Substitutions in a minibinder against a RelE/ParE family toxin

The target was a type II toxin-antitoxin system RelE/ParE family toxin from Campylobacterota.

Target sequence: MKILCTETFEKQLKHILKPMANQNFEDTKKFKTYLDTILINIPTKAAKYKKSVYYDNENVKDVEYEQYTIVFYIDELNNSYVILGIFDKNN

Starting binder sequence: MTIEELEKKIEEAEKEYEGYEVLLSGFLYLIELNEDLTKEEVKELYKEYFEEILKNPDNPDFKDELEKFYEKSLKIVLLEWEIVQLKKNQ

The two are predicted to dock like this:
């Protein structure tokens, strides 16, 4: 089982982390750590998450965490989960 | 080593192990933002980070895969830290 991500996700995450780190580096580390605990458990919890409102595809689902939406794709052919993006719902 | 040589070593390490690259994405950026971290501080931060990650898998079958990823990815983390140091001095 693999948990991969796209370049879009990486750019979006940097956009979130940079201003957060400027305010408080330790809080930013905690945010990233907690985010990753959500991500590593996506494979066991994928059935709980709702179909994404952003993609017309039953294998794309949304995870809500605080003000953020995380979008992931279930790639059954490659036995993997691909994180497509992360963004602030209020921006 | 040059930045180019370090980048090649990272590329080789990434080919040997794939599956949890999402865990590195933000962590490497935090190292980049905090250029004054020493090598030992980076090792400790990554160790603490990964220890917390390892406490949280709902499925224990992932633990062995994550431990293997930690071993391989620590090399990547330290190589990326060296690139940050070289760029800081350019």
């Amino acid at each position: 089982m693999k948990i991969l991500c796209t370049e879009t996700f990486e750019k979006q995450l940097k956009h979130i982390l940079k201003p957060m780190a400027n305010q408080n580096f330790e809080d930013t580390k905690k945010f990233k750590t907690y985010l990753d605990t959500i991500l590593i458990n996506i494979p066991t919890k994928a059935a709980k998450y709702k179909k994404s409102v952003y993609y017309d595809n039953e294998n794309v689902k949304d995870v809500e965490y605080e003000q953020y939406t995380i979008v992931f794709y279930i790639d059954e052919l490659n036995n993997s989960y691909v994180i497509l993006g992360i963004f602030d719902k209020n921006n | 080593m040059t930045i180019e040589e370090l980048e090649k070593k990272i590329e080789e390490a990434e080919k040997e192990y794939e599956g949890y690259e999402v865990l590195l994405s933000g962590f490497l950026y935090l190292i980049e933002l905090n250029e004054d971290l020493t090598k030992e501080e980076v090792k400790e931060l990554y160790k603490e980070y990964f220890e917390e990650i390892l406490k949280n898998p709902d499925n224990p079958d992932f633990k062995d895969e994550l431990e293997k990823f930690y071993e391989k990815s620590l090399k990547i983390v330290l190589l990326e830290w060296e690139i940050v140091q070289l760029k800081k001095n350019q």

Every structure and every gain, loss or lack of change described here was computed rather than measured.

Round 1. V22→I + L30→N + F62→L was applied to the starting binder, the first reference. V22 had touched target I3, C5, F9 and L39; L30, target F25, T28, K29 and K32; and F62, target M1 and P43. Predicted affinity fell sharply. I22 lost target I3, N30 kept only target F25 and K29, and L62 just grazed the surface. A short polar amide probably replaced leucine's nonpolar contacts poorly, although the other substitutions may have shared the blame.

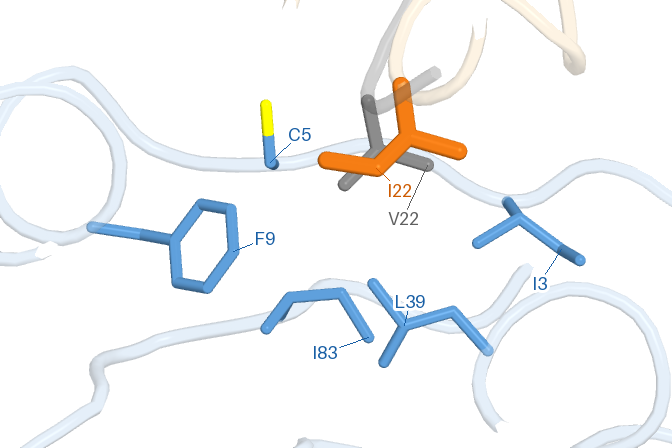
Binder V22→I beside target I3, C5, F9 and L39, with the old side chain gray, the new one orange and target residues blue. These views use one predicted model apiece and draw its polar contacts as dashes; the discussion ignores those that don't recur across predictions.

Round 2. E52→L + N59→M + F62→L replaced a glutamate lying against target T33, a loop asparagine with no steady partner, and the phenylalanine at target M1 and P43. Predicted binding was essentially unchanged, so the reference stayed. L52 still met target T33, M59 reached target T44, and L62 moved to target I40, while binder D58 lost its salt bridge to target K45. The gains and losses may have cancelled.

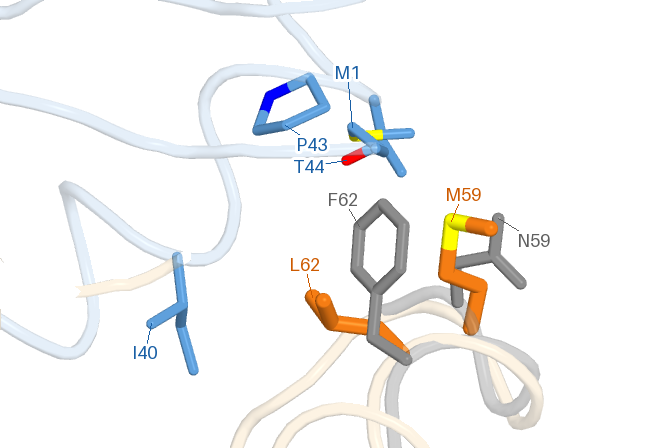
Binder F62→L and N59→M with target M1, I40, P43 and T44.

Round 3. E21→R reversed the charge of a binder helix 2 residue that only brushed target I3 and L4. The model rated binding about as likely as before, and the substitution was not kept. R21 formed a salt bridge with target E10. Surface ion pairs often repay little more than the cost of displacing water, which could explain the result.

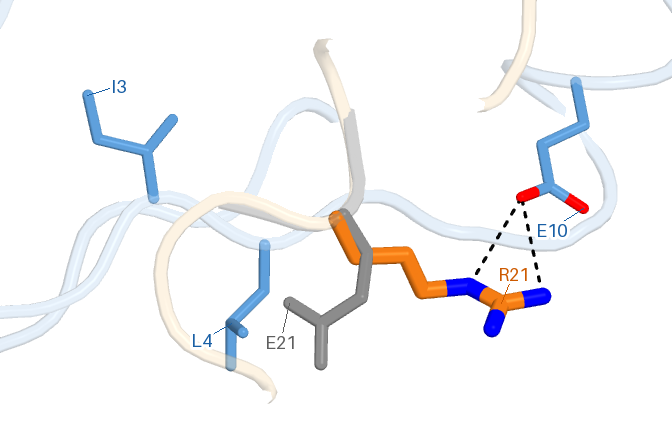
Binder E21→R near target I3, L4 and E10.

Round 4. L30→R + N34→E put charges at two binder positions touching target F25, with L30 also covering target T28, K29 and K32. This was a much poorer predicted binder. E34 made a salt bridge to target K29, but R30 brought a positive charge close to that same lysine and lost target T28 and K32. Repulsion and lost packing plausibly outweighed the new pairing.

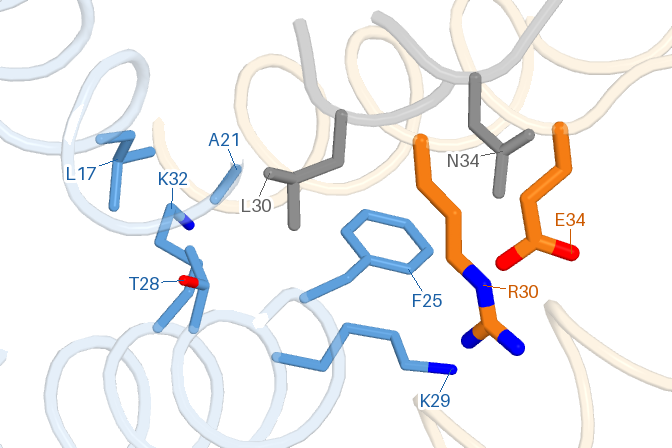
Binder L30→R and N34→E with target F25, T28, K29 and K32.

Round 5. E18→T + Y29→F + L30→D altered the binder's salt-bridge partner for target K2, the tyrosine across target K14, L17 and K18, and the leucine beside target F25. Predicted binding was reduced. F29 kept the tyrosine's contacts, whereas T18 lost the salt bridge, and D30 paired with target K32 but left target F25, T28 and K29. Positions 18 and 30 therefore seemed the likelier causes.

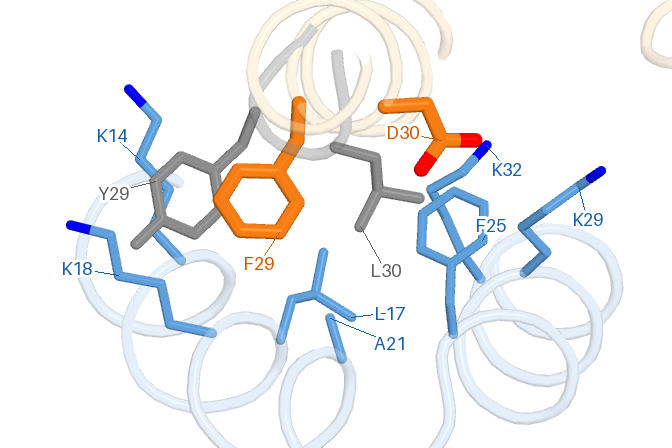
Binder L30→D and Y29→F with target K14, L17, K18, F25, K29 and K32.

Round 6. Y20→T shortened a binder loop residue that rested against target I3. By the model, the variant was less likely to bind. T20 hardly reached that isoleucine, and a new contact between binder F62 and target I40 did not compensate. Threonine was probably too small to cover the hydrophobic surface that the ring had shielded.

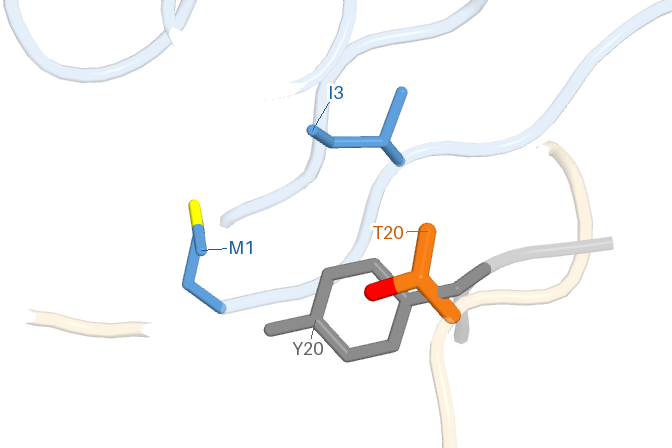
Binder Y20→T next to target M1 and I3.

Round 7. G26→A + L33→I changed two residues in binder helix 2: a glycine skimming target L13, L17 and K32, and a leucine touching target K18. Predicted affinity dropped steeply. A26 met target K32, I33 switched to target F25, and binder S25 lost target E10. There may have been little room for a methyl group at position 26, or the β-branched isoleucine may have fitted badly; the contacts did not settle which.

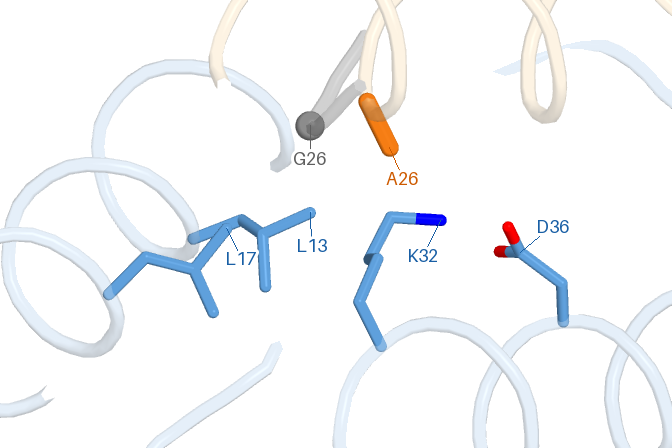
Binder G26→A among target L13, L17, K32 and D36.

Round 8. L33→F + L45→M replaced the binder leucines touching target K18 and K29, respectively. Predicted binding improved, and this design became the reference. F33 spread across target K14, L17, K18 and A21, taking over some contacts from binder Y29, while M45 spanned target F25 and K29. Binder S25 and Y29 gained hydrogen bonds to target E10, and binder E32 paired with target K14. The broad ring and flexible methionine probably covered more nonpolar surface, including the lysines' hydrocarbon stems, though neither was tested alone.

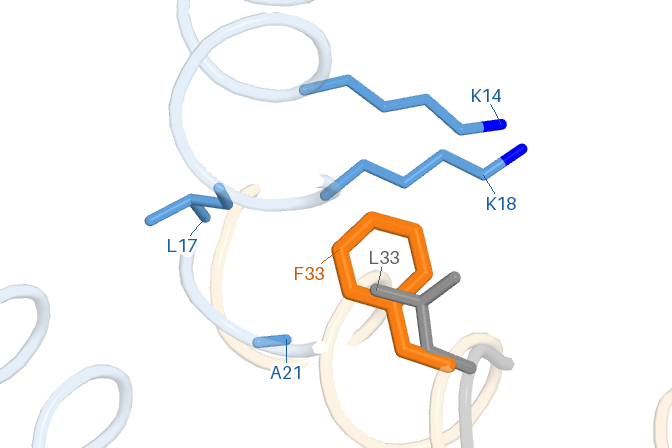
Binder L33→F with target K14, L17, K18 and A21.

Round 9. The substitutions were L23→R + N56→H + F62→D. Binder L23 had touched target D36 and I40 and made a backbone hydrogen bond to target K32; N56 had met target T37 and N41; and F62, target M1. Predicted binding was greatly reduced. H56 kept its neighbours, but R23 retained only target I40, D62 had no steady contact, and the backbone bond between binder G19 and target I3 disappeared. Exchanging hydrophobic interface residues for charged ones was the likely problem.

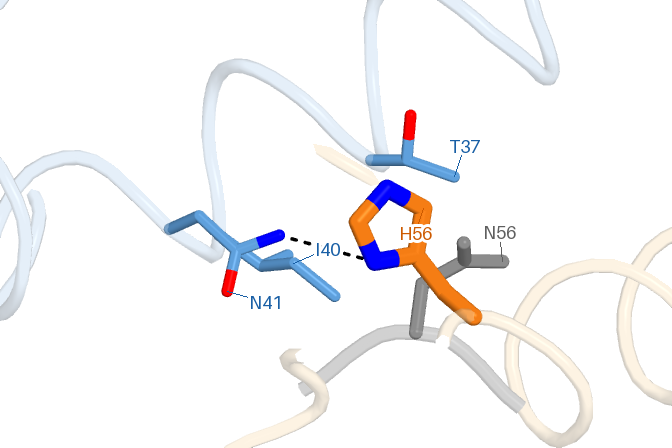
Binder N56→H beside target T37, I40 and N41.

Round 10. E14→L changed a residue in binder helix 1 that had no lasting contact with the target. Predicted affinity stayed about level, and the reference was retained. Leucine made no steady contact either, so its added hydrophobicity presumably had nothing on the target to act upon.

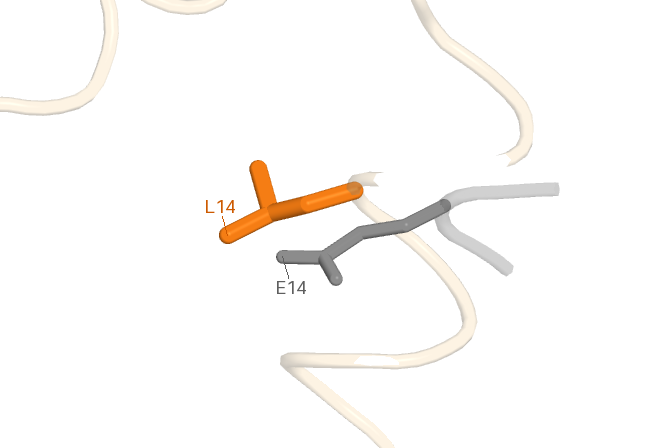
Binder E14→L, with no target residue near enough to be drawn.

Round 11. Y49→K replaced a tyrosine in binder helix 3 that lay against target T33 and D36 and hydrogen-bonded to the latter. The result was a comparable predicted binder and was not carried forward. K49 kept target T33 and formed a salt bridge with target D36, while contacts around target I40 were redistributed. The aspartate seemed to accept either a hydroxyl or a positive charge as its partner.

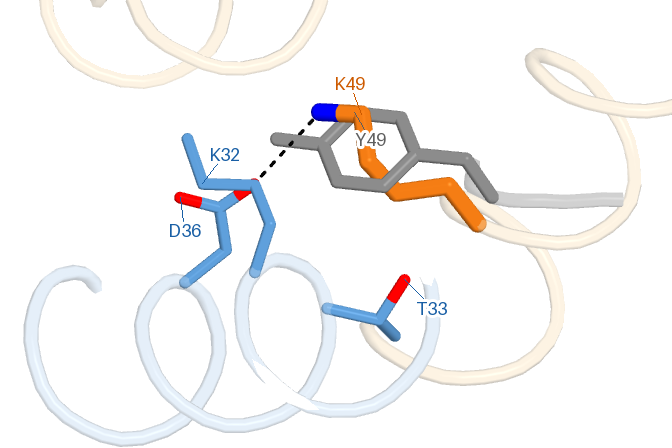
Binder Y49→K with target K32, T33 and D36.

Round 12. E21→Y + L30→W + L66→W introduced three aromatic side chains. Binder L30 had contacted target F25, T28 and K29, whereas E21 and L66 had been marginal to the interface. The model made this variant far less likely to bind. Y21 remained marginal and W66 had no steady partner. W30 added target L17 and K32, but binder M45, I53 and N56 each lost an interaction. The bulky indole may have pushed binder helix 3 out of position.

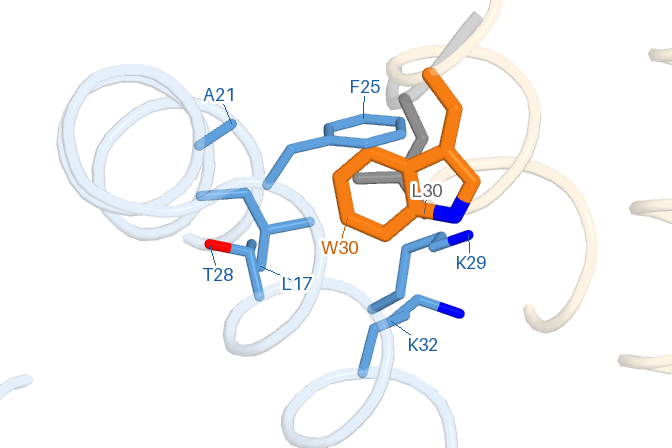
Binder L30→W among target L17, F25, T28, K29 and K32.

Round 13. L30→Y changed only the binder leucine facing target F25, T28 and K29. Predicted affinity fell. Y30 touched target F25, K29 and K32 and hydrogen-bonded to the backbone of target T28, but binder S25 and D58 lost hydrogen bonds, and binder F33 lost target K14. This isolated substitution suggested that the site suited leucine's size and shape, and that a larger ring disturbed the surrounding fit.

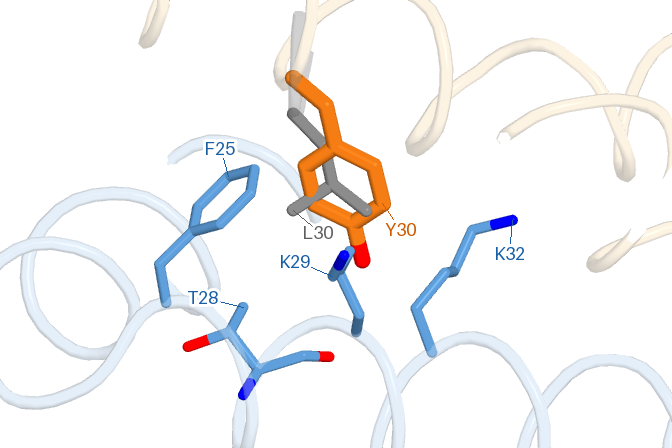
Binder L30→Y with target F25, T28, K29 and K32.

Round 14. P57→I replaced a binder loop proline that sat against target I40. The variant was a better predicted binder and became the reference. I57 touched the same residue, and binder Y20 and L66 now joined it there, although binder S25 lost its hydrogen bond to target E10. A larger aliphatic side chain, or release from proline's backbone constraint, may have let a hydrophobic cluster close around target I40.

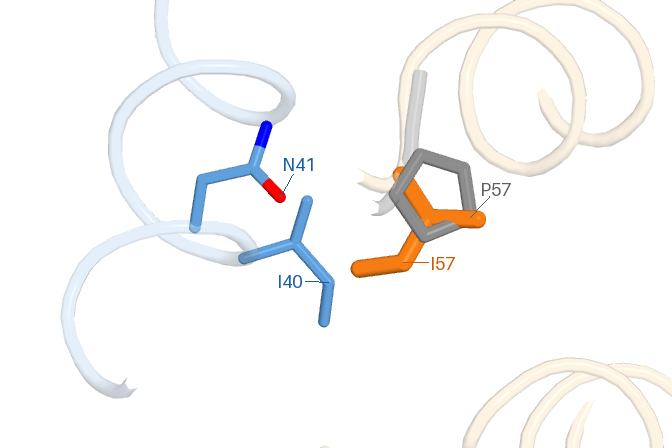
Binder P57→I beside target I40 and N41.

Round 15. G26→E + D58→H altered the binder glycine near target L13, L17 and K32, and a loop aspartate bonded to target N41, T44 and K45. Predicted binding was reduced. E26 reached target F9, L13 and K32 but placed its negative charge near target D36. H58 kept the backbone bond to target N41 while losing the hydrogen bond to T44 and the salt bridge to K45. Either the repulsion or the missing polar contacts could have been responsible.

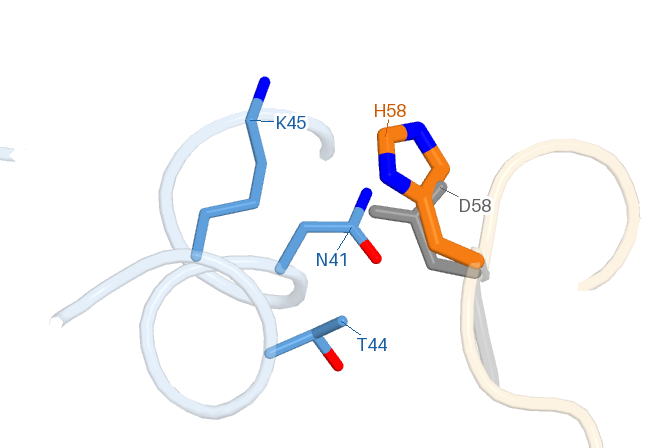
Binder D58→H with target N41, T44 and K45.

Round 16. E21→R was tried on the current reference, where the glutamate leaned on target L4. There was no appreciable change in predicted binding, and the reference stood. R21 again paired with target E10, while binder E18 picked up target L4 and binder Y29 lost some contact with target E10. As in round 3, the salt bridge alone appeared to be worth little.

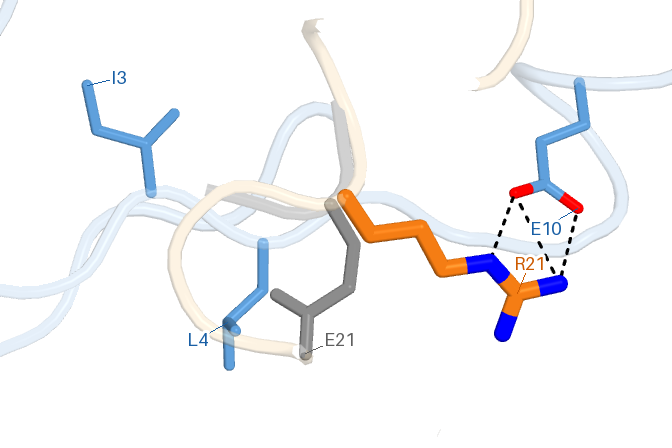
Binder E21→R alongside target I3, L4 and E10.

Round 17. E14→L + E21→R + E80→Q replaced three binder glutamates, of which only E21, at target L4, had a steady contact. Predicted affinity rose, making this the reference. R21 lay against target C5 and formed its salt bridge with target E10, to which binder S25 also hydrogen-bonded again; binder G19 lost its backbone bond to target I3. L14 and Q80 had no steady partners. Since E14→L and E21→R had each been neutral and E80→Q was never isolated, the contacts did not explain the gain.

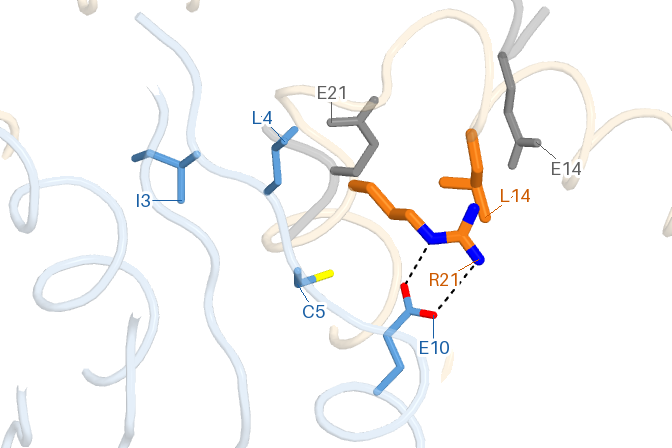
Binder E21→R and E14→L, with target I3, L4, C5 and E10.

Round 18. The substitutions were L30→D + D58→G + F62→D. Binder L30 had covered target F25, T28, K29 and K32; D58, target N41 and T44; and F62, target I3 and I40. This gave a poorer predicted binder, which was set aside. D30 touched only target F25, G58 kept just its backbone bond to target N41, and D62 had no steady contact. Lost side-chain packing across these sites was the probable cause.

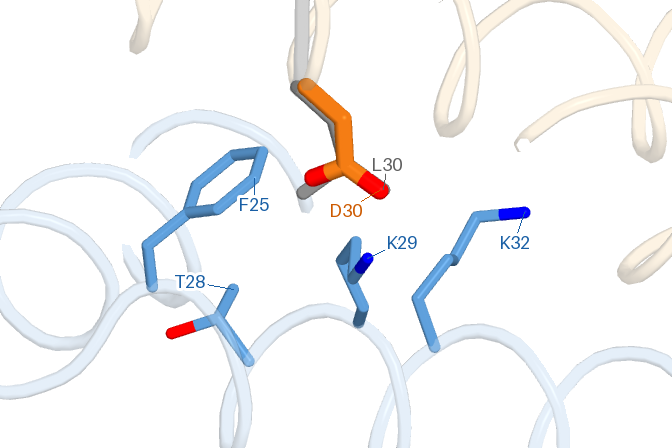
Binder L30→D with target F25, T28, K29 and K32.

The best design overall came from round 17 and carried E14→L + E21→R + L33→F + L45→M + P57→I + E80→Q. Its predicted binding was greatly improved over the start, and its interface was modelled with confidence.

Final binder sequence: MTIEELEKKIEEALKEYEGYRVLLSGFLYLIEFNEDLTKEEVKEMYKEYFEEILKNIDNPDFKDELEKFYEKSLKIVLLQWEIVQLKKNQ

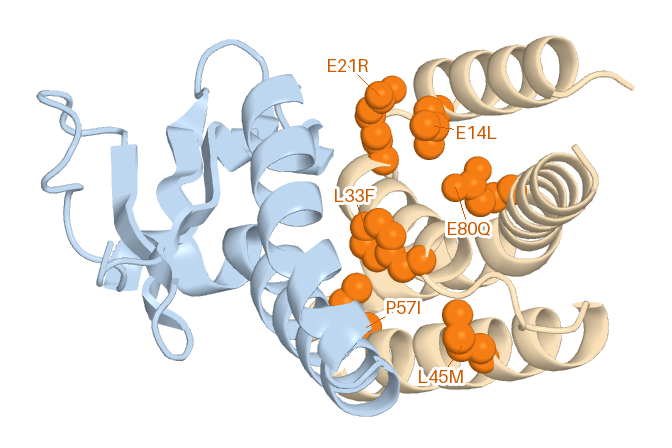
The final complex, with the target pale blue, the binder pale orange and side chains that differ from the start as orange spheres.

The predictions favored well-fitted nonpolar side chains along binder helix 2. Leucine at position 30, against target F25, T28, K29 and K32, was the most consistent preference: every design with asparagine, aspartate, arginine, tyrosine or tryptophan there was a poorer predicted binder, although only tyrosine was tested alone. They also favored binder F33 and M45 together, covering the target surface from K14 to K29, and isoleucine over proline at binder position 57, against target I40. At binder position 20, tyrosine was preferred to threonine. Binder V22, L23 and G26 and a hydrophobic residue at position 62 looked worth keeping, on evidence from combined substitutions only.

Around that core, the favored design supplied polar partners: binder R21, S25 and Y29 for target E10, binder E32 for target K14, binder Y49 for target D36 (lysine served about as well), and binder D58 for target N41 and T44. A new salt bridge from a single substitution did not raise predicted affinity. The predictions argued against replacing hydrophobic interface residues with charged ones, placing like charges beside target K29 or D36, and adding bulk at binder positions 26 and 30, even when the larger side chain touched more of the target.